The binder covers a largely hydrophobic surface of strands, loops and short helical stretches on PTS glucose transporter subunit IIA from Mycoplasmopsis cynos, including a segment near the target's N-terminus.

Target sequence: MQKLKKFAHLITKDSSEINKEDFKQTNATQCHASKTSKQVVLSPTSGKIVSLKELNDGIFSNNMVGEGVAILLEKDNKIVAPFDGKITLLTANKNQLIFSSKEHVEVVMVLGLNSYKLDGIGIEAKVKANQEVKAGEVLFELDLAKFENENIDKHIIICATESSLLNKIKNLSVDAKRGVELFELE

Starting minibinder, 65 residues: MKKISKKAKKMFEAVIKKFEKENDPEAKEFIKKFRQDKVTEEEFVAFFKKYEPDALVVLAAFGSS

The two are predicted to dock like this:
């Protein structure tokens, strides 16, 4: 458990400067969160909703991370916060992140399969890791021309993790409109 | 790996098993070391960067619980 959190510094650019303070800890995770029976999740972007099963990637498509969906980008290039919270981990390539609320709801987001190939080019972070943000606040702007030129996948994945306090999807919307309710977690 | 959930341990094994049938000596060597608990943190991350780069964040997500 503790060793997997230590892996975070090997996959982030700024982990040594931000995450060292966060790592003193321990078994204190038995602290009880307040009772929250439901979390509204705003769509992080606009596009076509695609089931994770259709991705055929082997990890997300086999439900190995948790319940979620993909959103296939069409014209939208902005990624917004799905709920009040912060980016608790951002990979060095800025293409994968963990977003967490104070209520311990946690999602993984992936900004295009194979987008690691961009090495961060064309993914502009608008906030820093551990910066508190409100639902709907812009987290990233994507250079879709760069995605197209480099043949980068345009599915935005959002999955609740096993460790999330609420991790079962209910009331999945038929449309993904940026900043509008996409589903609820319970 | 020590102190990871049973689900996380099963998931890492399932991911690694995908490469067991491939004719890839580097992957076979990593799998052998992983099952012997001889893989360092750096080697583990390097393997995922090369073979499952789209799911690097999964390593950290399983460590948070």
């Amino acid at each position: 458990m503790q060793k997997l959190k230590k892996f975070a510094h090997l996959i982030t650019k700024d982990s040594s400067e931000i995450n060292k303070e966060d790592f003193k800890q321990t078994n204190a995770t038995q602290c009880h969160a307040s009772k929250t029976s439901k979390q509204v999740v705003l769509s992080p972007t606009s596009g076509k909703i695609v089931s994770l099963k259709e991705l055929n990637d082997g990890i997300f498509s086999n439900n190995m991370v948790g319940e979620g969906v993909a959103i296939l980008l069409e014209k939208d290039n902005k990624i917004v916060a799905p709920f009040d919270g912060k980016i608790t981990l951002l990979t060095a390539n800025k293409n994968q992140l963990i977003f967490s609320s104070k209520e311990h709801v946690e999602v993984v987001m992936v900004l295009g399969l194979n987008s690691y190939k961009l090495d961060g080019i064309g993914i502009e972070a608008k906030v820093k890791a551990n910066q508190e943000v409100k639902a709907g606040e812009v987290l990233f702007e994507l250079d879709l021309a760069k995605f197209e030129n480099e043949n980068i996948d345009k599915h935005i994945i959002i999955c609740a993790t096993e460790s999330s306090l609420l991790n079962k999807i209910k009331n999945l919307s038929v449309d993904a409109k940026r900043g509008v309710e996409l589903f609820e977690l319970e | 790996m020590k102190k990871i959930s049973k689900k996380a341990k099963k998931m890492f094994e399932a991911v690694i098993k995908k490469f067991e049938k491939e004719n890839d000596p580097e992957a076979k060597e990593f799998i052998k070391k992983f099952r012997q608990d001889k893989v360092t943190e750096e080697e583990f991350v390097a393997f995922f960067k090369k073979y499952e780069p789209d799911a690097l964040v999964v390593l950290a997500a399983f460590g948070s619980s």

All structures and effects on binding here are computed, not measured. Each candidate applies edits to the baseline, meaning the best binder so far.

The first candidate carries V45M, replacing a helix 3 valine that rests against target F7, L10 and I11. When V45M enters the baseline, predicted binding declines. No reliable pose emerges; the longer methionine may fit this patch less well than compact valine.

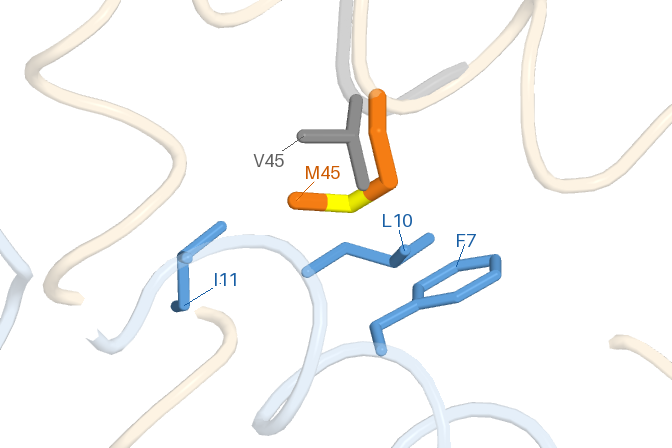
V45M laid onto the earlier pose, with the old side chain gray, the new one orange, and target F7, L10 and I11 blue. Here and below, any dashes link polar atoms that lie close in one sampled model; the description keeps to bonds found in a majority of the models.

K7H, K18N, P53I and A55Y come together. Binder K7 meets target E162, K18 grazes target D57, and A55 touches target I59, while P53 lies against target Y116 and hydrogen-bonds through its backbone to target Q96. The set seems unfavorable to predicted binding. The binder's placement is uncertain, and no single edit can be blamed.

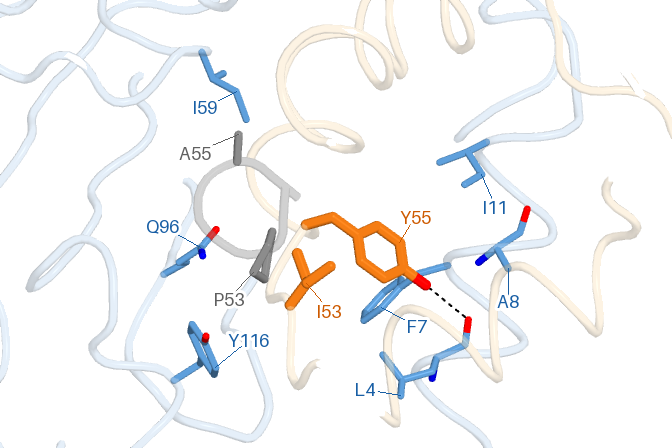
P53I and A55Y, with target I59, Q96 and Y116.

L59I alters a helix 4 leucine that contacts target F7. With this edit, modelled binding improves greatly, and it joins the baseline. Isoleucine still meets target F7, while a backbone hydrogen bond to target Q96 passes from binder L56 to D54. Its branching may seat the helix better, though the contacts hardly explain so large a gain.

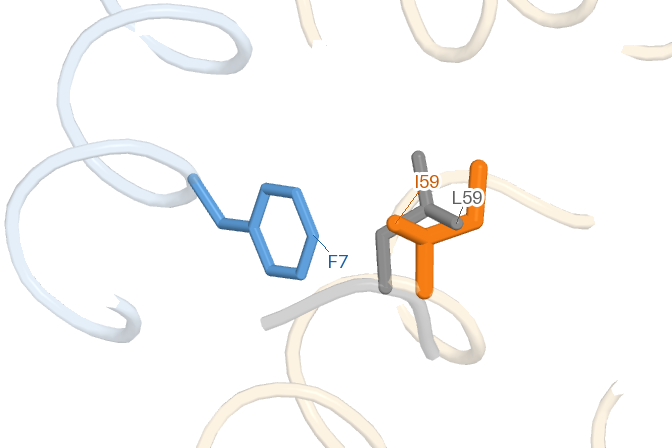
L59I beside target F7.

K10E and A46D add acidic side chains at positions with no lasting target contact. The variant's predicted affinity is about the same, so the baseline stands. Neither new residue engages the target, which probably explains the indifference.

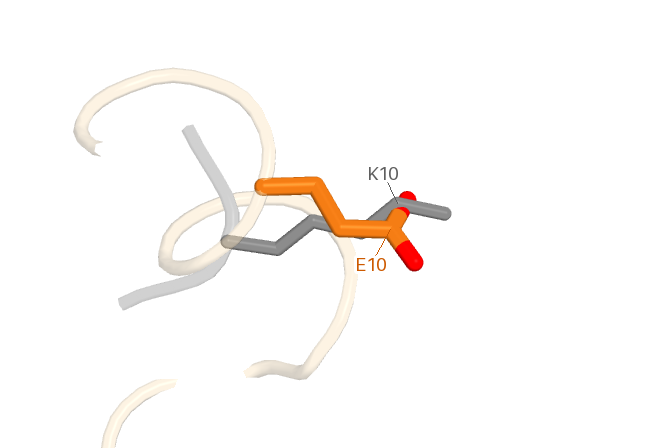
K10E, with no target residue near enough to draw.

K3Y, M11W, V45Q and S64L follow. Binder K3 has no steady partner, M11 touches target M64, V45 meets target F7 and L10, and S64 hydrogen-bonds to target S163. Computed engagement wanes sharply, leaving no dependable pose. Added bulk, or a polar group at binder position 45, could be responsible.

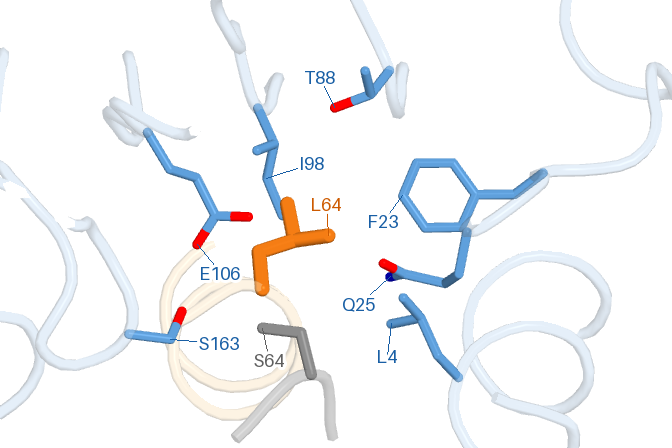
S64L laid onto the earlier pose, with target I98, E106 and S163.

V15I and A55H change a helix 1 valine touching target M64 and a loop alanine skimming target I59 and Q96. When both are introduced, predicted binding improves, and both are kept. Binder I15 spans target I59 and M64, while H55 hydrogen-bonds to target D57 and lies against target I59 and F60. Both larger residues plausibly fill spare room, though their contributions are not separated.

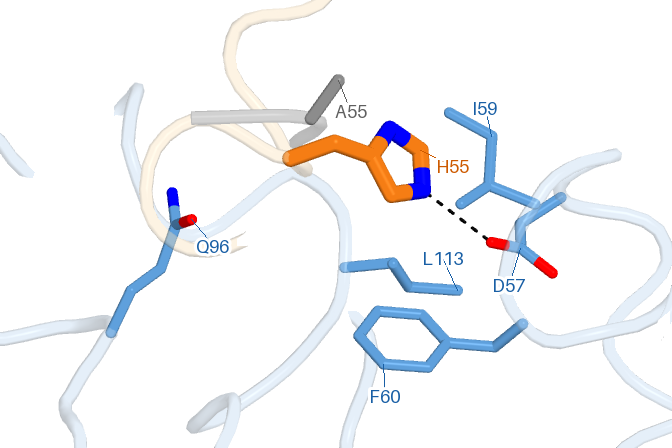
A55H among target D57, I59 and F60.

K10E and A46D return alongside A14N and A61L. Binder K10 and A46 lack steady contacts, A14 brushes target M64, and A61 just reaches target I98, V108, T161 and S163. The combination appears favorable to predicted binding, and all four edits enter the baseline. Binder L61 settles onto target I98, V108 and T161, while the other three make no lasting contact. Leucine covering this mostly hydrophobic patch is the likeliest reason, but it is not tested alone.

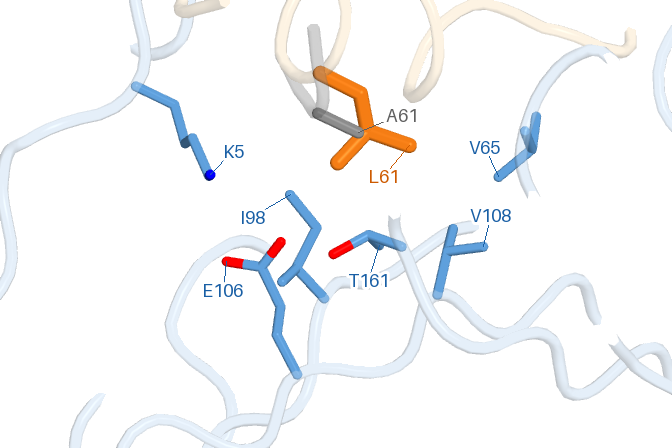
A61L with target I98, V108 and T161.

Another candidate combines E42D, D54F, I59D and F62H. Binder E42 grazes target L10, and binder I59 and F62 contact target F7 and M64 respectively. Binder D54 rests on target L113 and Y116 and hydrogen-bonds to the backbone of target N114. With these edits, modelled binding weakens greatly and no pose is trustworthy. Charge at a hydrophobic contact and loss of the aspartate's bond are both plausible costs.

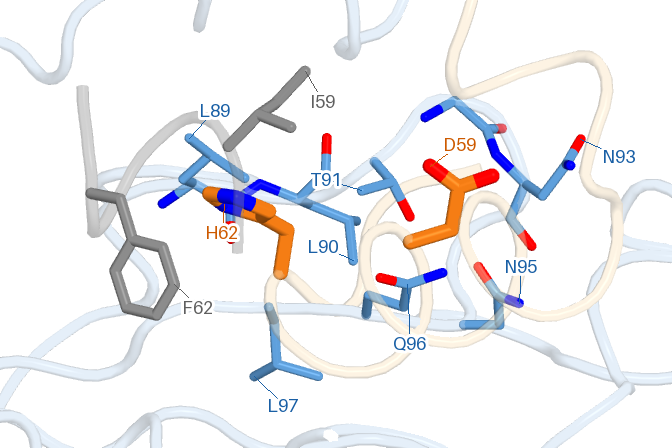
F62H and I59D laid onto the earlier pose, with target L89, T91 and Q96.

F12L, I15V, V45N and L61Y all alter hydrophobic contacts: binder F12 with target F7, I15 with target I59 and M64, V45 with target F7 and L10, and L61 with the patch around target V108. Predicted affinity falls steeply. The complex cannot be placed reliably, but three smaller or more polar residues may lose packing, and tyrosine may crowd its site.

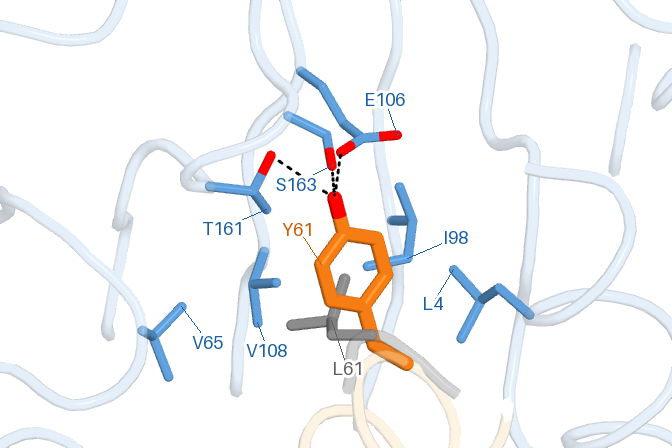
L61Y with target I98, E106, V108 and T161.

S5K and K18Q replace residues that hold no steady contact in the baseline. Computed engagement drops markedly. Binder K5 only brushes target K3 and Q18 stays free, while binder M1 and I4 lose target F7 and K6. A disturbed binder N-terminus is possible, though the edited residues' own contacts explain little.

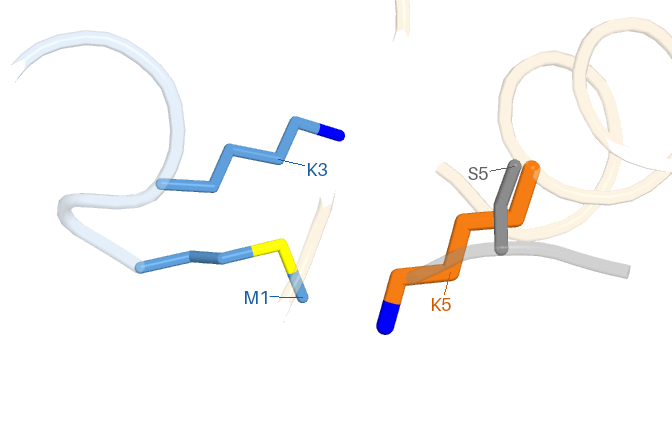
S5K near target M1 and K3.

D54N and A60F change the aspartate bonded to target N114 and an alanine lightly touching target K5, K6, I11 and L89. When the pair is introduced, predicted binding declines sharply. The pose moves, binder N54 lacks the bond to target N114, and binder F60 reaches target A8, I11, L89 and I98. Binder E41 and F44 lose their holds on target K6 and F7, so the new packing apparently fails to offset the losses.

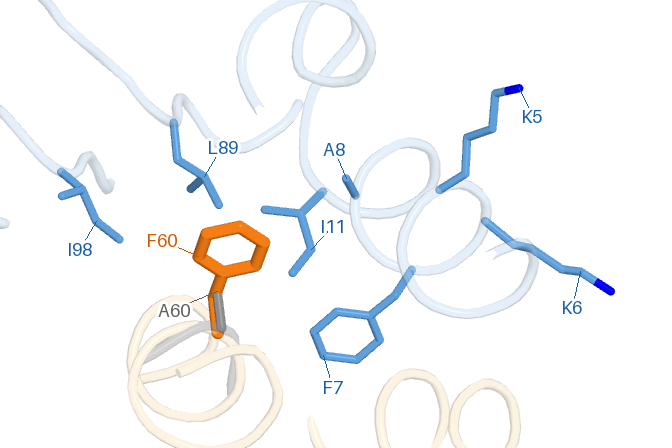
A60F with target A8, I11, L89 and I98.

A60F alone replaces that same alanine near target L89. It seems unfavorable to modelled binding, though less so than the pair. The ring meets target F7, L89 and I98, but binder I4 and E41 lose target K6, and binder F44 loses target F7. The bulk probably displaces the target's N-terminal segment.

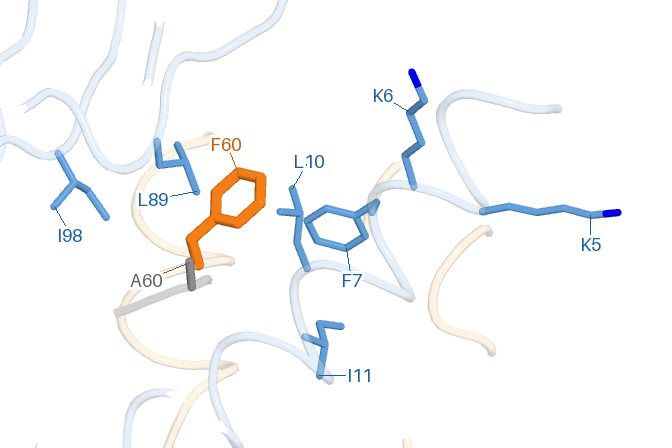
A60F with target K6, F7, L89 and I98.

K49R, P53I, D54N and S64G each replace a hydrogen-bonding residue. Binder K49, D54 and S64 bond to the target backbone at L10, N114 and K6 respectively, and the backbone of binder P53 bonds to target Q96. With all four edits, predicted binding weakens severely. No convincing pose remains, perhaps because the loop loses proline's rigidity along with nearby polar anchoring.

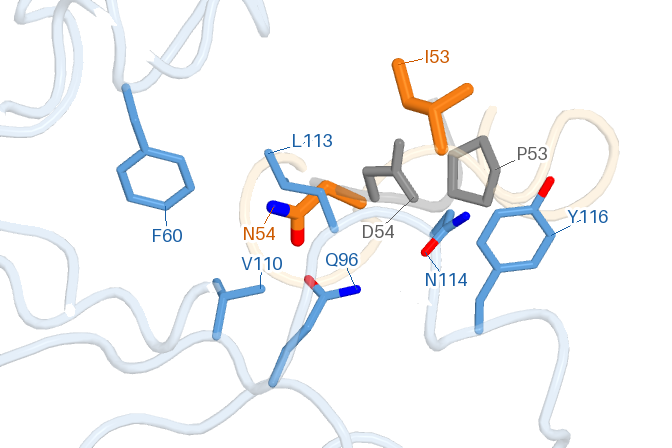
D54N and P53I laid onto the earlier pose, with target Q96, N114 and Y116.

D54N by itself removes the charge from the residue beside target L113, N114 and Y116. Computed affinity decreases. Asparagine keeps the packing and gains a backbone bond to target Q96, but loses the bond to target N114. A carboxylate is likely the better acceptor for that backbone NH.

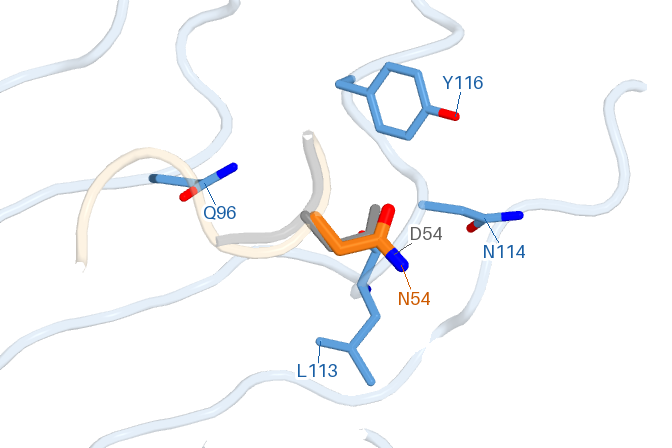
D54N with target Q96, L113, N114 and Y116.

E41Q, H55F, L61K and S64K are applied together. Binder E41 forms a salt bridge with target K6, H55 bonds to target D57, L61 covers the patch around target V108, and S64 holds target K5 and K6. Modelled engagement wanes greatly. In an altered pose, binder Q41 loses the bridge, F55 packs without a hydrogen bond, and K64 merely grazes target T12. Binder K61 pairs with target E106 but leaves target V108 and T161, so one new salt bridge seemingly cannot repay the combined losses.

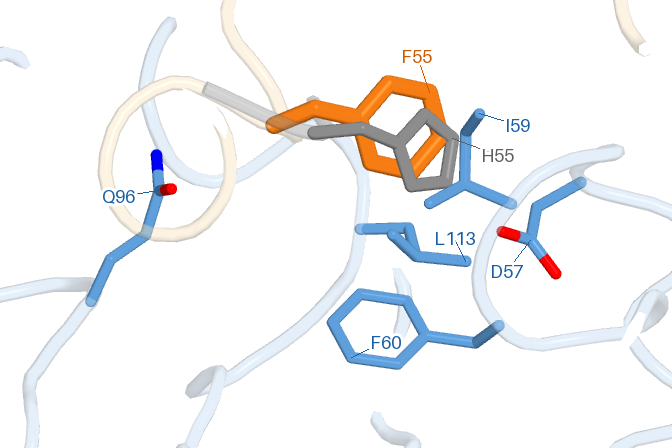
H55F with target D57, I59 and F60.

F44A and D54N remove a ring lying on target F7 and the carboxylate bonded to target N114. When they enter the baseline, predicted binding declines steeply. Both interactions vanish and the binder shifts. The drop exceeds that for D54N alone, suggesting that binder F44 matters too.

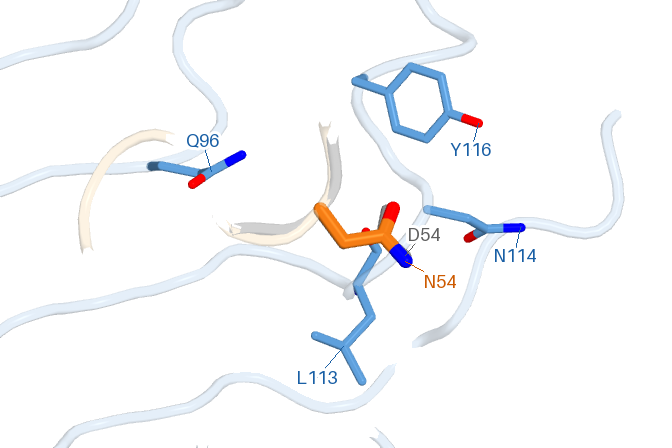
D54N near target Q96, L113, N114 and Y116.

K2L, I59V, L61M and G63S form another candidate. Binder K2 and G63 skim target K6, binder I59 contacts target F7, and L61 covers target I98, V108 and T161. The set appears strongly unfavorable to computed binding. Binder V59 keeps its partner, M61 trades target I98 for V65, and L2 and S63 touch little or nothing. Binder M1 and F44 release target F7, so a looser grip on that segment may contribute.

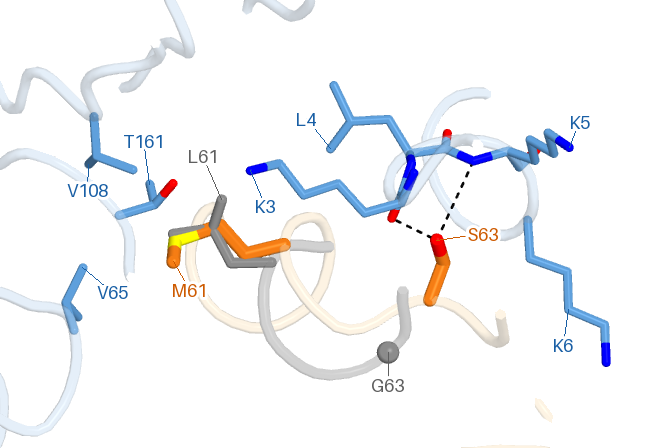
L61M and G63S with target K3, V65, V108 and T161.

The best design carries K10E, A14N, V15I, A46D, A55H, L59I and A61L. It has a confidently modelled interface and is predicted to bind far better than the start.

Final sequence: MKKISKKAKEMFENIIKKFEKENDPEAKEFIKKFRQDKVTEEEFVDFFKKYEPDHLVVIALFGSS

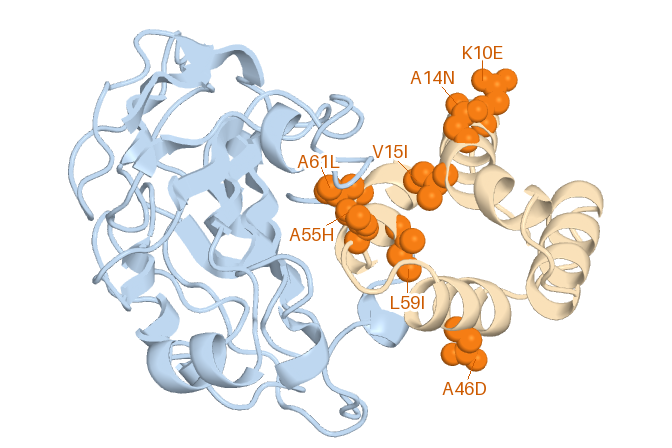
The final complex, with the target pale blue, the binder pale orange, and side chains that differ from the start as orange spheres.

The predictions favor closely fitting hydrophobic side chains in three areas. Around target F7 and L10, these are binder F12, F44, V45 and especially isoleucine at 59. Over target I98, V108 and T161 the choice is binder L61, and across target I59 and M64 it is binder I15, both supported only by combined edits. The binder's loop supplies polar anchors: aspartate at 54 for the backbone of target N114, histidine at 55 for target D57, and neighboring backbone groups for target Q96.

As single binder edits, methionine at 45, asparagine at 54 and phenylalanine at 60 are disfavored. Polar residues at 45 and charges at 59 or 61 also look best avoided, though they appear only in combinations. Overall, the predictions favor filling spare room while preserving the loop's hydrogen bonds and the hold on target F7.